The target was a bacterial protein containing a KilA-N DNA-binding domain. Its binding site lay mostly on helices, with a few loop residues, and mixed hydrophobic side chains with charged ones.

The target sequence was: MADIILQEKIRNKILLIREQRVMLDRDLAEFYGVETKVLNQAVKRNIERFPGDFMFQLTEDEFKNLRSQIVTSNSGGQRYRPYVFTEMGIAMLSSILRSKKAIQINIAIMRVFVMVSRIINSSQDLAEKINELENKYNKHDKNIKDIFSALHILLKNKEEEGLNKKEIGFNYEEEK

The starting minibinder, 73 residues in three helices, was: GDEEEIEAFRLMFRLARELAAVFGYSEEEEYLIYETFVEFVAEEFDDGVEGLSPRAILRRFLRRLRRKRRERQ

The two are predicted to dock like this:
């Protein structure tokens, strides 16, 4: 119900800039229920968490093109070029905007980004995509290898614990 | 430091997105993965992971995910 309406509002605010799906600082601020300058000041205080693949400022040309599409010249004659946030940048906002509302909005935004990506990549087999990721990072990223190793160990150990809990009659409502 | 934490974040994000794409044929599983990721970032990533290696940070995220999946069963 409300999720479908919110998802459509979010989807309508996703832009494609530099071949990346992004959202404007002002649109994110509106979703969070804060002023744009409050959002940007919080980001500035934590700027080390927002490298260029998380957030960037539009160039003059990008801003001019955008203004012809979604903002009017009567909107106060904006002088600054807005910042845009990628999927990772929006997710990182959870570390500095910790209100329950901001967390719920970020979950909704992340879900919409996956929906958009799934539509574009619907022809790709999921197992093939996992194999591609593993192969792509296997040679060149020690942390990736360690991560997959740790994941396999944890999943195997949890599988054994899950069988024991089911034998005792526990269900998802138990502790934790 | 900060660069290692950002790298861990990139890996966590990529993993969460790919898991959601692989297992997201169930809307409940998709939501669980993103709920866990956003909650982890909000609650643990800043203060609870300071000084940890990217591997240690990711292990904490995966443990949280496994716990939440168990709670849904």
């Amino acid at each position: 119900m409300a999720d479908i309406i919110l998802q459509e509002k979010i989807r309508n605010k996703i832009l494609l800039i530099r071949e990346q799906r992004v959202m404007l600082d002002r649109d994110l601020a509106e979703f969070y229920g804060v002023e744009t300058k409050v959002l940007n000041q919080a980001v500035k205080r934590n700027i080390e968490r927002f490298p260029g693949d998380f957030m960037f400022q539009l160039t003059e040309d990008e801003f001019k093109n955008l203004r012809s599409q979604i903002v009017t010249s009567n909107s106060g004659g904006q002088r600054y070029r807005p910042y845009v946030f990628t999927e990772m940048g929006i997710a990182m906002l959870s570390s500095i905007l910790r209100s329950k509302k901001a967390i719920q909005i970020n979950i909704a935004i992340m879900r919409v980004f996956v929906m958009v990506s799934r539509i574009i990549n619907s022809s790709q087999d999921l197992a093939e995509k996992i194999n591609e990721l593993e192969n792509k990072y296997n040679k060149h990223d020690k942390n990736i290898k360690d991560i997959f190793s740790a994941l396999h160990i944890l999943l195997k150990n949890k599988e054994e614990e899950g069988l024991n809990k089911k034998e005792i009659g526990f269900n998802y409502e138990e502790e934790k | 430091g900060d660069e290692e934490e950002i790298e861990a974040f990139r890996l966590m994000f990529r993993l969460a997105r790919e898991l959601a794409a692989v297992f997201g044929y169930s809307e409940e599983e998709e939501y669980l993965i993103y709920e866990t990721f956003v909650e982890f970032v909000a609650e643990e990533f800043d203060d609870g992971v300071e000084g940890l290696s990217p591997r240690a940070i990711l292990r904490r995220f995966l443990r949280r995910l496994r716990r939440k999946r168990r709670e849904r069963q």

All the structures and shifts in binding described here came from computation, and none was measured. Each design was built on the best one so far, the baseline, and compared with it.

## Design 1: positions 9 and 30

We began with tyrosine in place of Phe9 and tyrosine in place of Glu30. On helix 1, Phe9 had rested against the target's Phe54, Met88, Ala91 and Met92. On helix 2, Glu30 had formed salt bridges with target Arg111 and Arg118.

Following these changes, the complex showed severely impaired predicted binding. The binder could not be placed reliably, so there were no contacts to interpret. Tyrosine's hydroxyl may have suited the hydrophobic patch poorly, but either change could have been responsible.

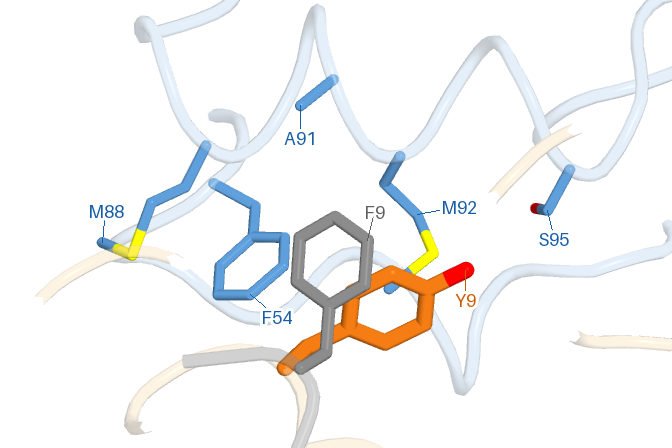
Tyrosine (orange) in place of Phe9 (gray), with target Phe54, Met88, Ala91, Met92 and Ser95 in blue. Each close-up shows one of several predicted models, with close polar atoms joined by dashes; only those that persist from model to model count as bonds in the text.

## Design 2: position 63

Next came valine in place of Arg63, a helix 3 residue with no lasting target contact. Predicted binding was essentially unaffected. Although the binder shifted, valine did not engage the target either, which probably explained the tolerance.

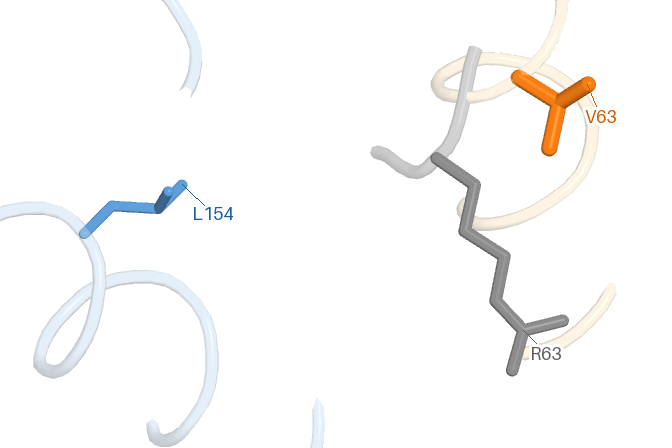
Valine in place of Arg63, with target Leu154.

## Design 3: positions 23 and 30

Here we had tryptophan in place of Phe23, which lacked a regular partner, and glutamine in place of Glu30, the partner of target Arg111 and Arg118.

The binder was expected to bind about as tightly. Tryptophan reached target Leu154 and Lys158, while glutamine only grazed Arg111. New packing may have offset the lost salt bridges, or neither mattered much.

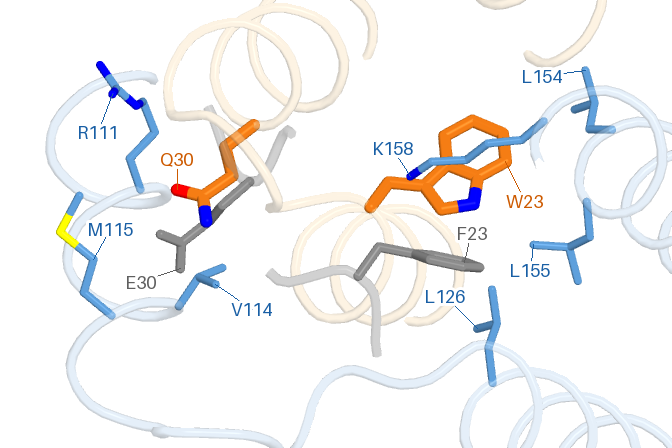
Tryptophan in place of Phe23 and glutamine in place of Glu30, with target residues including Arg111, Leu154 and Lys158.

## Design 4: positions 71 and 73

The binder's tail received arginine in place of Glu71 and arginine in place of Gln73. Of the two, only Gln73 had even brushed the target, at Lys166.

Relative to the baseline, modelled complex formation seemed unaffected. Neither arginine found a partner, so the added charge probably lay too far away to matter.

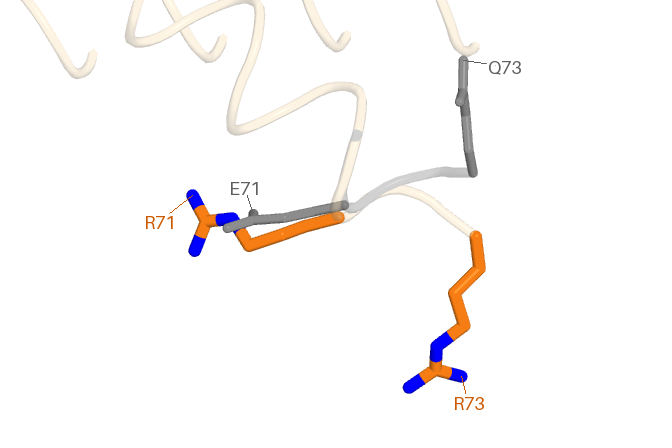
Arginine in place of both Glu71 and Gln73, with the old binder overlaid on the new pose and no target residue near enough to draw.

## Design 5: positions 11 and 18

Helix 1 took tryptophan in place of Leu11 and lysine in place of Glu18. Leu11 had touched target Ile144, while Glu18 had lain against target Leu133 and paired with its Lys129.

The predicted effect was unfavorable for binding. The binder moved, tryptophan held no contact, and lysine merely skimmed target Leu133. Extra bulk at one position or reversed charge at the other could have explained the loss.

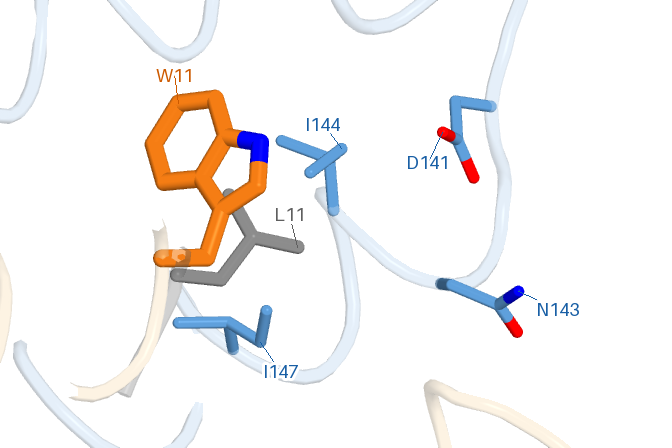
Tryptophan in place of Leu11, with target Asp141, Asn143, Ile144 and Ile147.

## Design 6: position 20

This design had phenylalanine in place of Ala20, whose backbone in helix 1 had hydrogen-bonded to target Arg118.

After the change, the complex showed impaired computed binding. The ring met target Val114, but the binder shifted, losing that hydrogen bond and its packing against target Leu133 and Asn106. The larger side chain apparently cost more elsewhere than it gained locally.

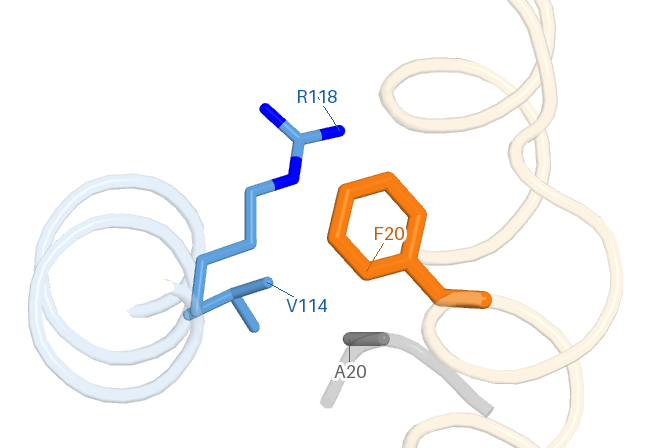
Phenylalanine in place of Ala20, with target Val114 and Arg118.

## Design 7: position 9

Then came leucine in place of Phe9, the ring that lay among the target's Phe54, Met88, Ala91 and Met92.

Predicted binding improved greatly, and this became the baseline. Leucine kept contact with target Phe54 and Met92, and as the binder resettled, its Asp2 gained a salt bridge to target Arg49. A smaller, flexible hydrophobic side chain probably fitted this patch better than a ring, consistent with the earlier tyrosine design.

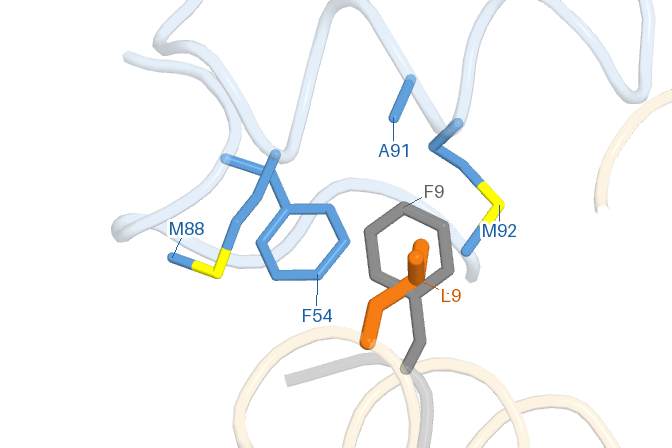
Leucine in place of Phe9, with target Phe54, Met88, Ala91 and Met92.

## Design 8: position 59

On helix 3 we had lysine in place of Arg59, which had no persistent hold on the target. The binder was expected to bind just about as tightly. Lysine kept the charge and likewise stayed unengaged, so the interface presumably saw little difference.

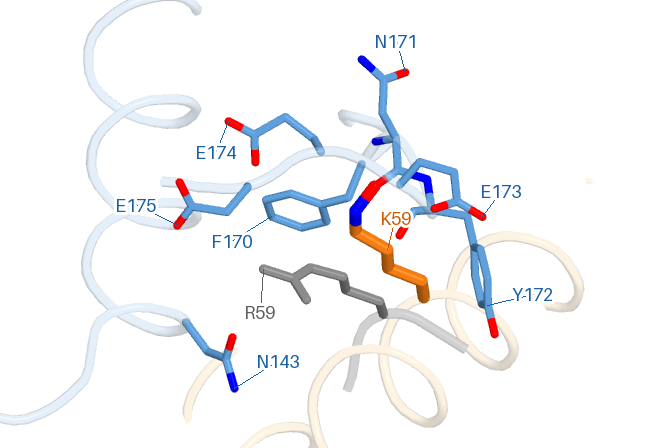
Lysine in place of Arg59, with target Asn143 and Phe170 through Glu175.

## Design 9: positions 5 and 46

This design combined tryptophan in place of Glu5 with leucine in place of Asp46. Glu5, on helix 1, had grazed target Arg49, whereas Asp46, in a loop, had formed salt bridges with target Arg49 and Arg98.

Against the baseline, the pair seemed to strongly disfavor complex formation in the prediction. Tryptophan found no partner, and leucine leaned on target Arg98 without balancing its charge. The binder's Asp2 also lost its bridge to target Arg49. Lost charge pairing was the likeliest cause, though neither change was tested alone.

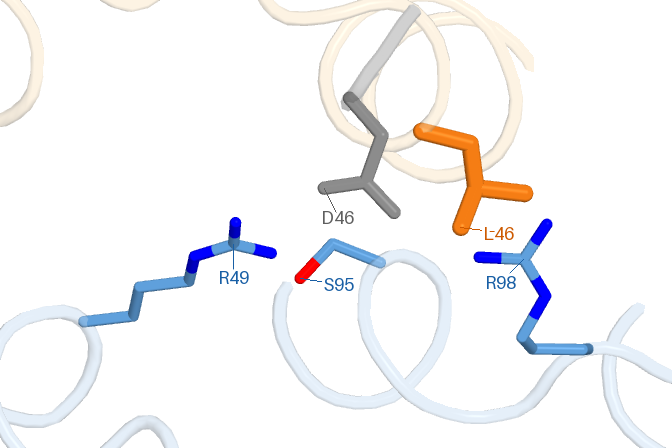
Leucine in place of Asp46, with target Arg49, Ser95 and Arg98.

## Design 10: positions 34 and 59

Next we had isoleucine in place of Tyr34 and glutamine in place of Arg59. Tyr34, on helix 2, had covered target Met110 and Val114, while Arg59 had been unengaged.

The computed effect was highly unfavorable for binding. Isoleucine sat against target Ile107, Met110 and Arg111 in a shifted pose, and glutamine stayed free. Losing the ring's reach was a plausible cause, although the charge removed at position 59 could not be excluded.

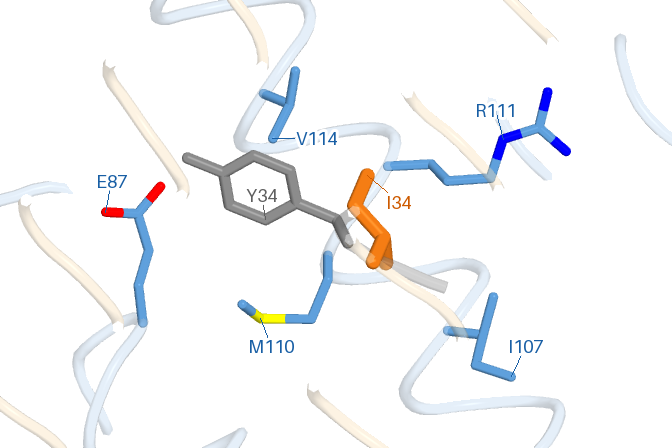
Isoleucine in place of Tyr34, with target Glu87, Ile107, Met110, Arg111 and Val114.

## Design 11: positions 18 and 27

Here the changes were leucine in place of Glu18 and isoleucine in place of Glu27. In this baseline, Glu18 had touched target Leu133 and paired with its Lys136, and Glu27, on helix 2, had rested on target Arg118.

Following these changes, the complex showed improved predicted binding, and both were carried forward. The binder shifted, with leucine meeting target Phe148 and isoleucine staying against Arg118. Nonpolar side chains may have better suited that ring and the arginine's hydrocarbon stem, but the credit could not be divided.

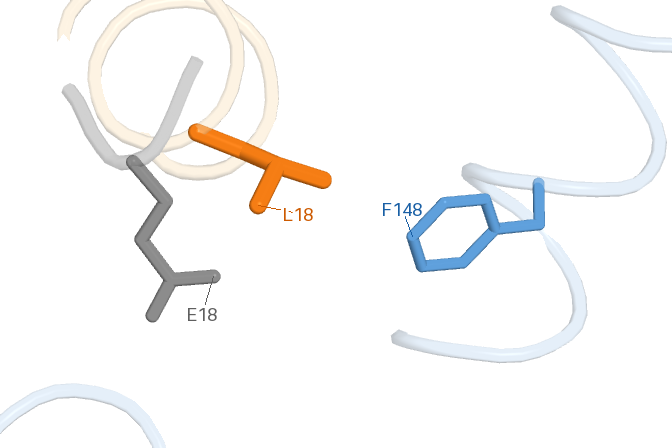
Leucine in place of Glu18, with target Phe148 and the old binder overlaid on the new pose.

## Design 12: positions 25 and 37

This design had isoleucine in place of Tyr25 and isoleucine in place of Phe37. Tyr25, in a loop, had touched target Phe170 and made a backbone hydrogen bond to target Arg118. Phe37, on helix 2, had no consistent contact.

Modelled binding improved, and the pair joined the baseline. Ile25 kept the hydrogen bond, the binder's Ser26 added its own to target Arg118, and Ile37 lightly brushed target Ala91. The loop may have settled better, through either change or both.

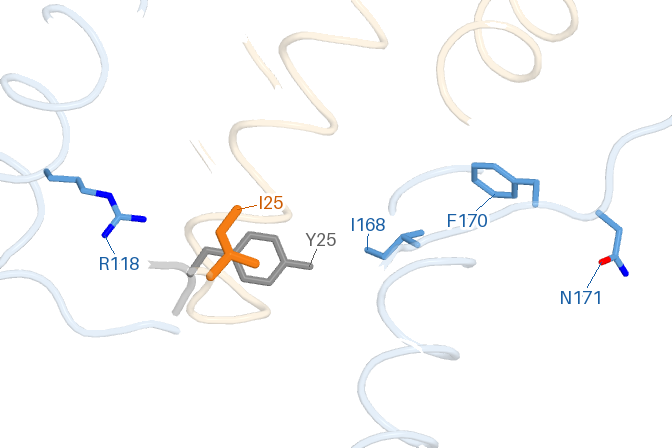
Isoleucine in place of Tyr25, with target Arg118, Ile168, Phe170 and Asn171.

## Design 13: position 56

Helix 3 received threonine in place of Ala56, which had no stable target contact. The binder was expected to bind about as tightly. Threonine made none either, suggesting that this position lay outside the working interface.

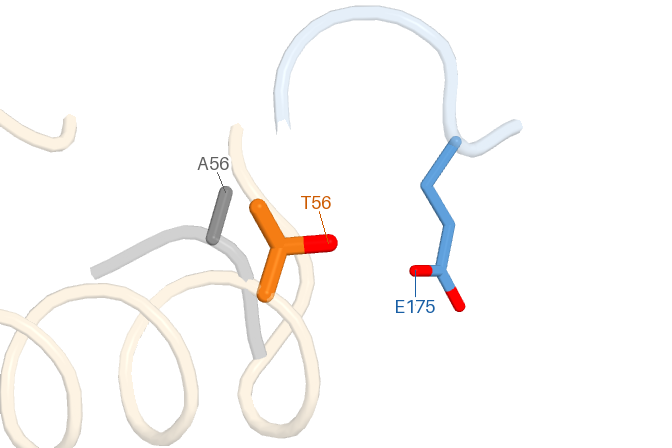
Threonine in place of Ala56, with target Glu175.

## Design 14: positions 5 and 65

We then had glutamine in place of Glu5, which had skimmed target Arg49, and arginine in place of Leu65, a helix 3 residue without a regular target partner.

Relative to the baseline, these changes seemed to sharply disfavor modelled complex formation. Neither new residue engaged the target, so their own contacts offered no explanation, though the binder's Arg14 lost its salt bridge to target Asp141. Arginine may have disturbed the binder's internal packing, or Glu5's charge may have mattered at a distance.

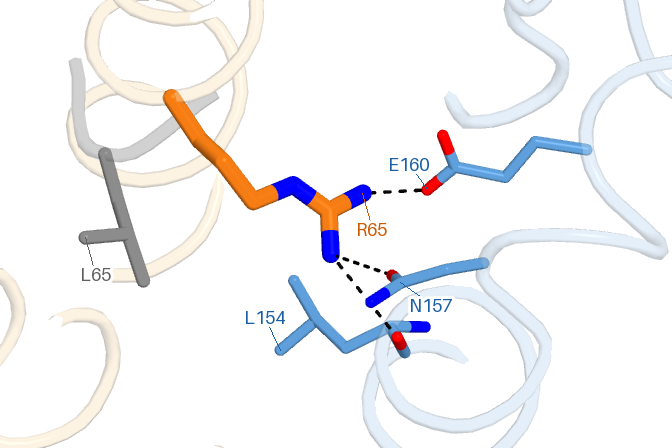
Arginine in place of Leu65, with target Leu154, Asn157 and Glu160 and the old binder overlaid on the new pose.

## Design 15: positions 56 and 66

Helix 3 took histidine in place of Ala56 and asparagine in place of Arg66, neither of which had held the target. The predicted effect was neutral for binding. Histidine stayed free, and asparagine reached target Phe170, a contact that apparently added little.

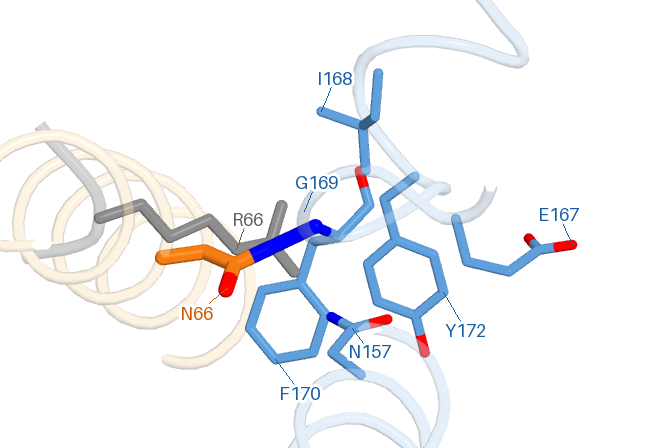
Asparagine in place of Arg66, with target residues including Asn157, Ile168 and Phe170.

## Design 16: positions 42 and 56

This design paired serine in place of Ala42 with methionine in place of the unengaged Ala56. Ala42, on helix 2, had nestled against target Ser94 and Ile103, its backbone hydrogen-bonded to target Arg98.

Following these changes, the complex showed essentially unchanged computed binding. Serine, probably small enough for the same space, preserved those contacts, and methionine found no partner.

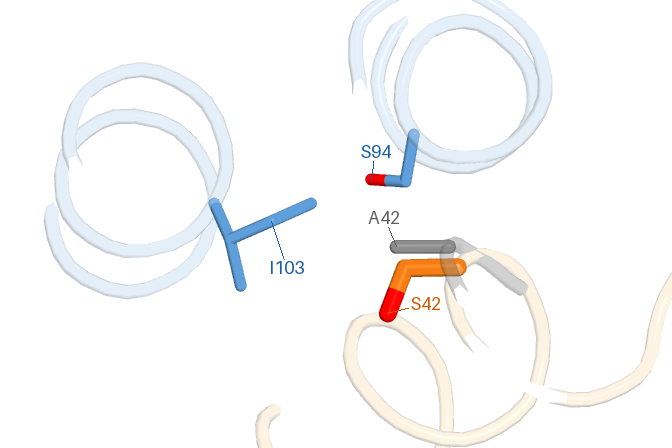
Serine in place of Ala42, with target Ser94 and Ile103.

## Design 17: position 31

Next was arginine in place of Tyr31, which had lain on helix 2 against target Arg111 and Val114.

Predicted binding was about the same. Arginine kept that packing and hydrogen-bonded to the backbone of target Arg111, but it also brought like charges together. The gain and the repulsion may have cancelled.

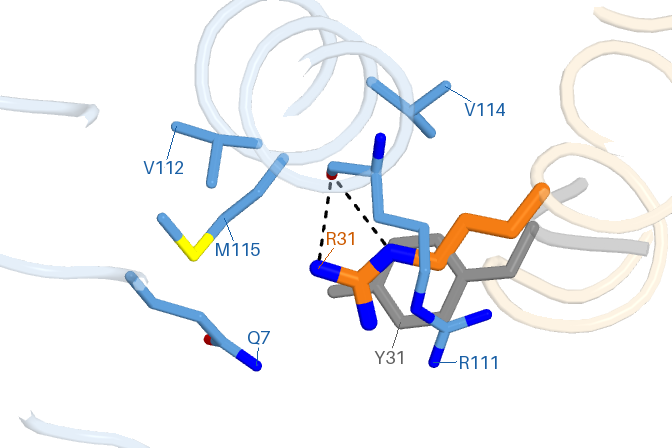
Arginine in place of Tyr31, with target residues including Arg111, Val114 and Met115.

## Design 18: positions 14 and 22

Helix 1 received tryptophan in place of Arg14 and leucine in place of Val22. Arg14 had rested on target Tyr137 and paired with its Asp141, while Val22 had just reached target Leu126.

The binder was expected to bind about as tightly. Tryptophan settled against target Leu133 and Ile147, perhaps making up for the salt bridge with hydrophobic packing, and leucine still only grazed target Leu126.

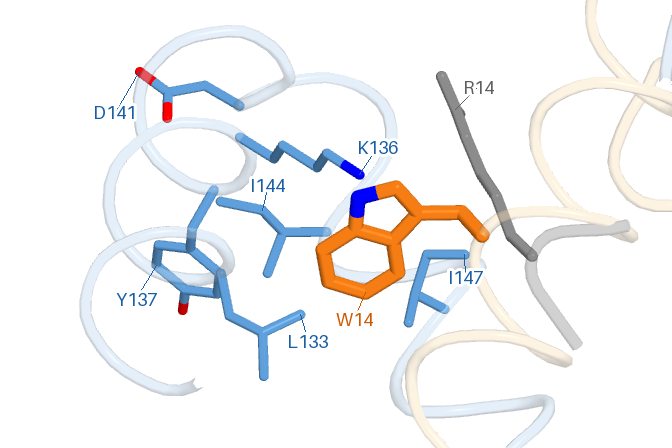
Tryptophan in place of Arg14, with target residues including Leu133, Tyr137, Asp141 and Ile147.

## What the predictions favored

The best overall was design 12, predicted to bind far better than the start. It carried leucine in place of both Phe9 and Glu18, and isoleucine in place of Tyr25, Glu27 and Phe37.

Its sequence was: GDEEEIEALRLMFRLARLLAAVFGISIEEEYLIYETIVEFVAEEFDDGVEGLSPRAILRRFLRRLRRKRRERQ

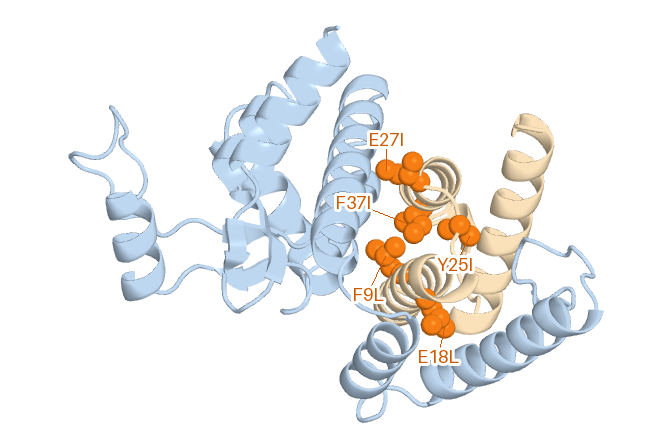
The whole final complex, with the target pale blue, the binder pale orange and the side chains that differ from the start as orange spheres.

So what did this target want? Along helix 1, the predictions favored a hydrophobic face: Leu9 against target Phe54, Ala91 and Met92, Phe13 against target Met88 and Met110, and Leu18, in the final pose, against target Leu133 and Leu151. Leu9 had the clearest support, as the only retained change tested alone. On helix 2, the favored design set Tyr34 against target Met110 and Val114, Val38 against target Ile103 and Ile107, and a small residue at position 42. Target Arg118 was met by the binder's Ile27, its Glu30 and the backbone of its loop at positions 25 and 26.

Around that core, the favored design matched charges. Its Asp2 and Asp46 paired with target Arg49, and Asp46 also with target Arg98, while its Arg10, Arg14, Arg17 and Arg55 paired with target Asp53, Asp141, Glu87 and Asp146, respectively. Binder positions 14 and 31 accepted the alternatives tried, as did several on helix 3.

The predictions argued against aromatic rings at binder positions 9 and 20. More tentatively, since these changes came in pairs, they argued against tryptophan at 11, lysine at 18 and arginine at 65, and against giving up the ring of Tyr34 or the negative charge of Glu5 or Asp46.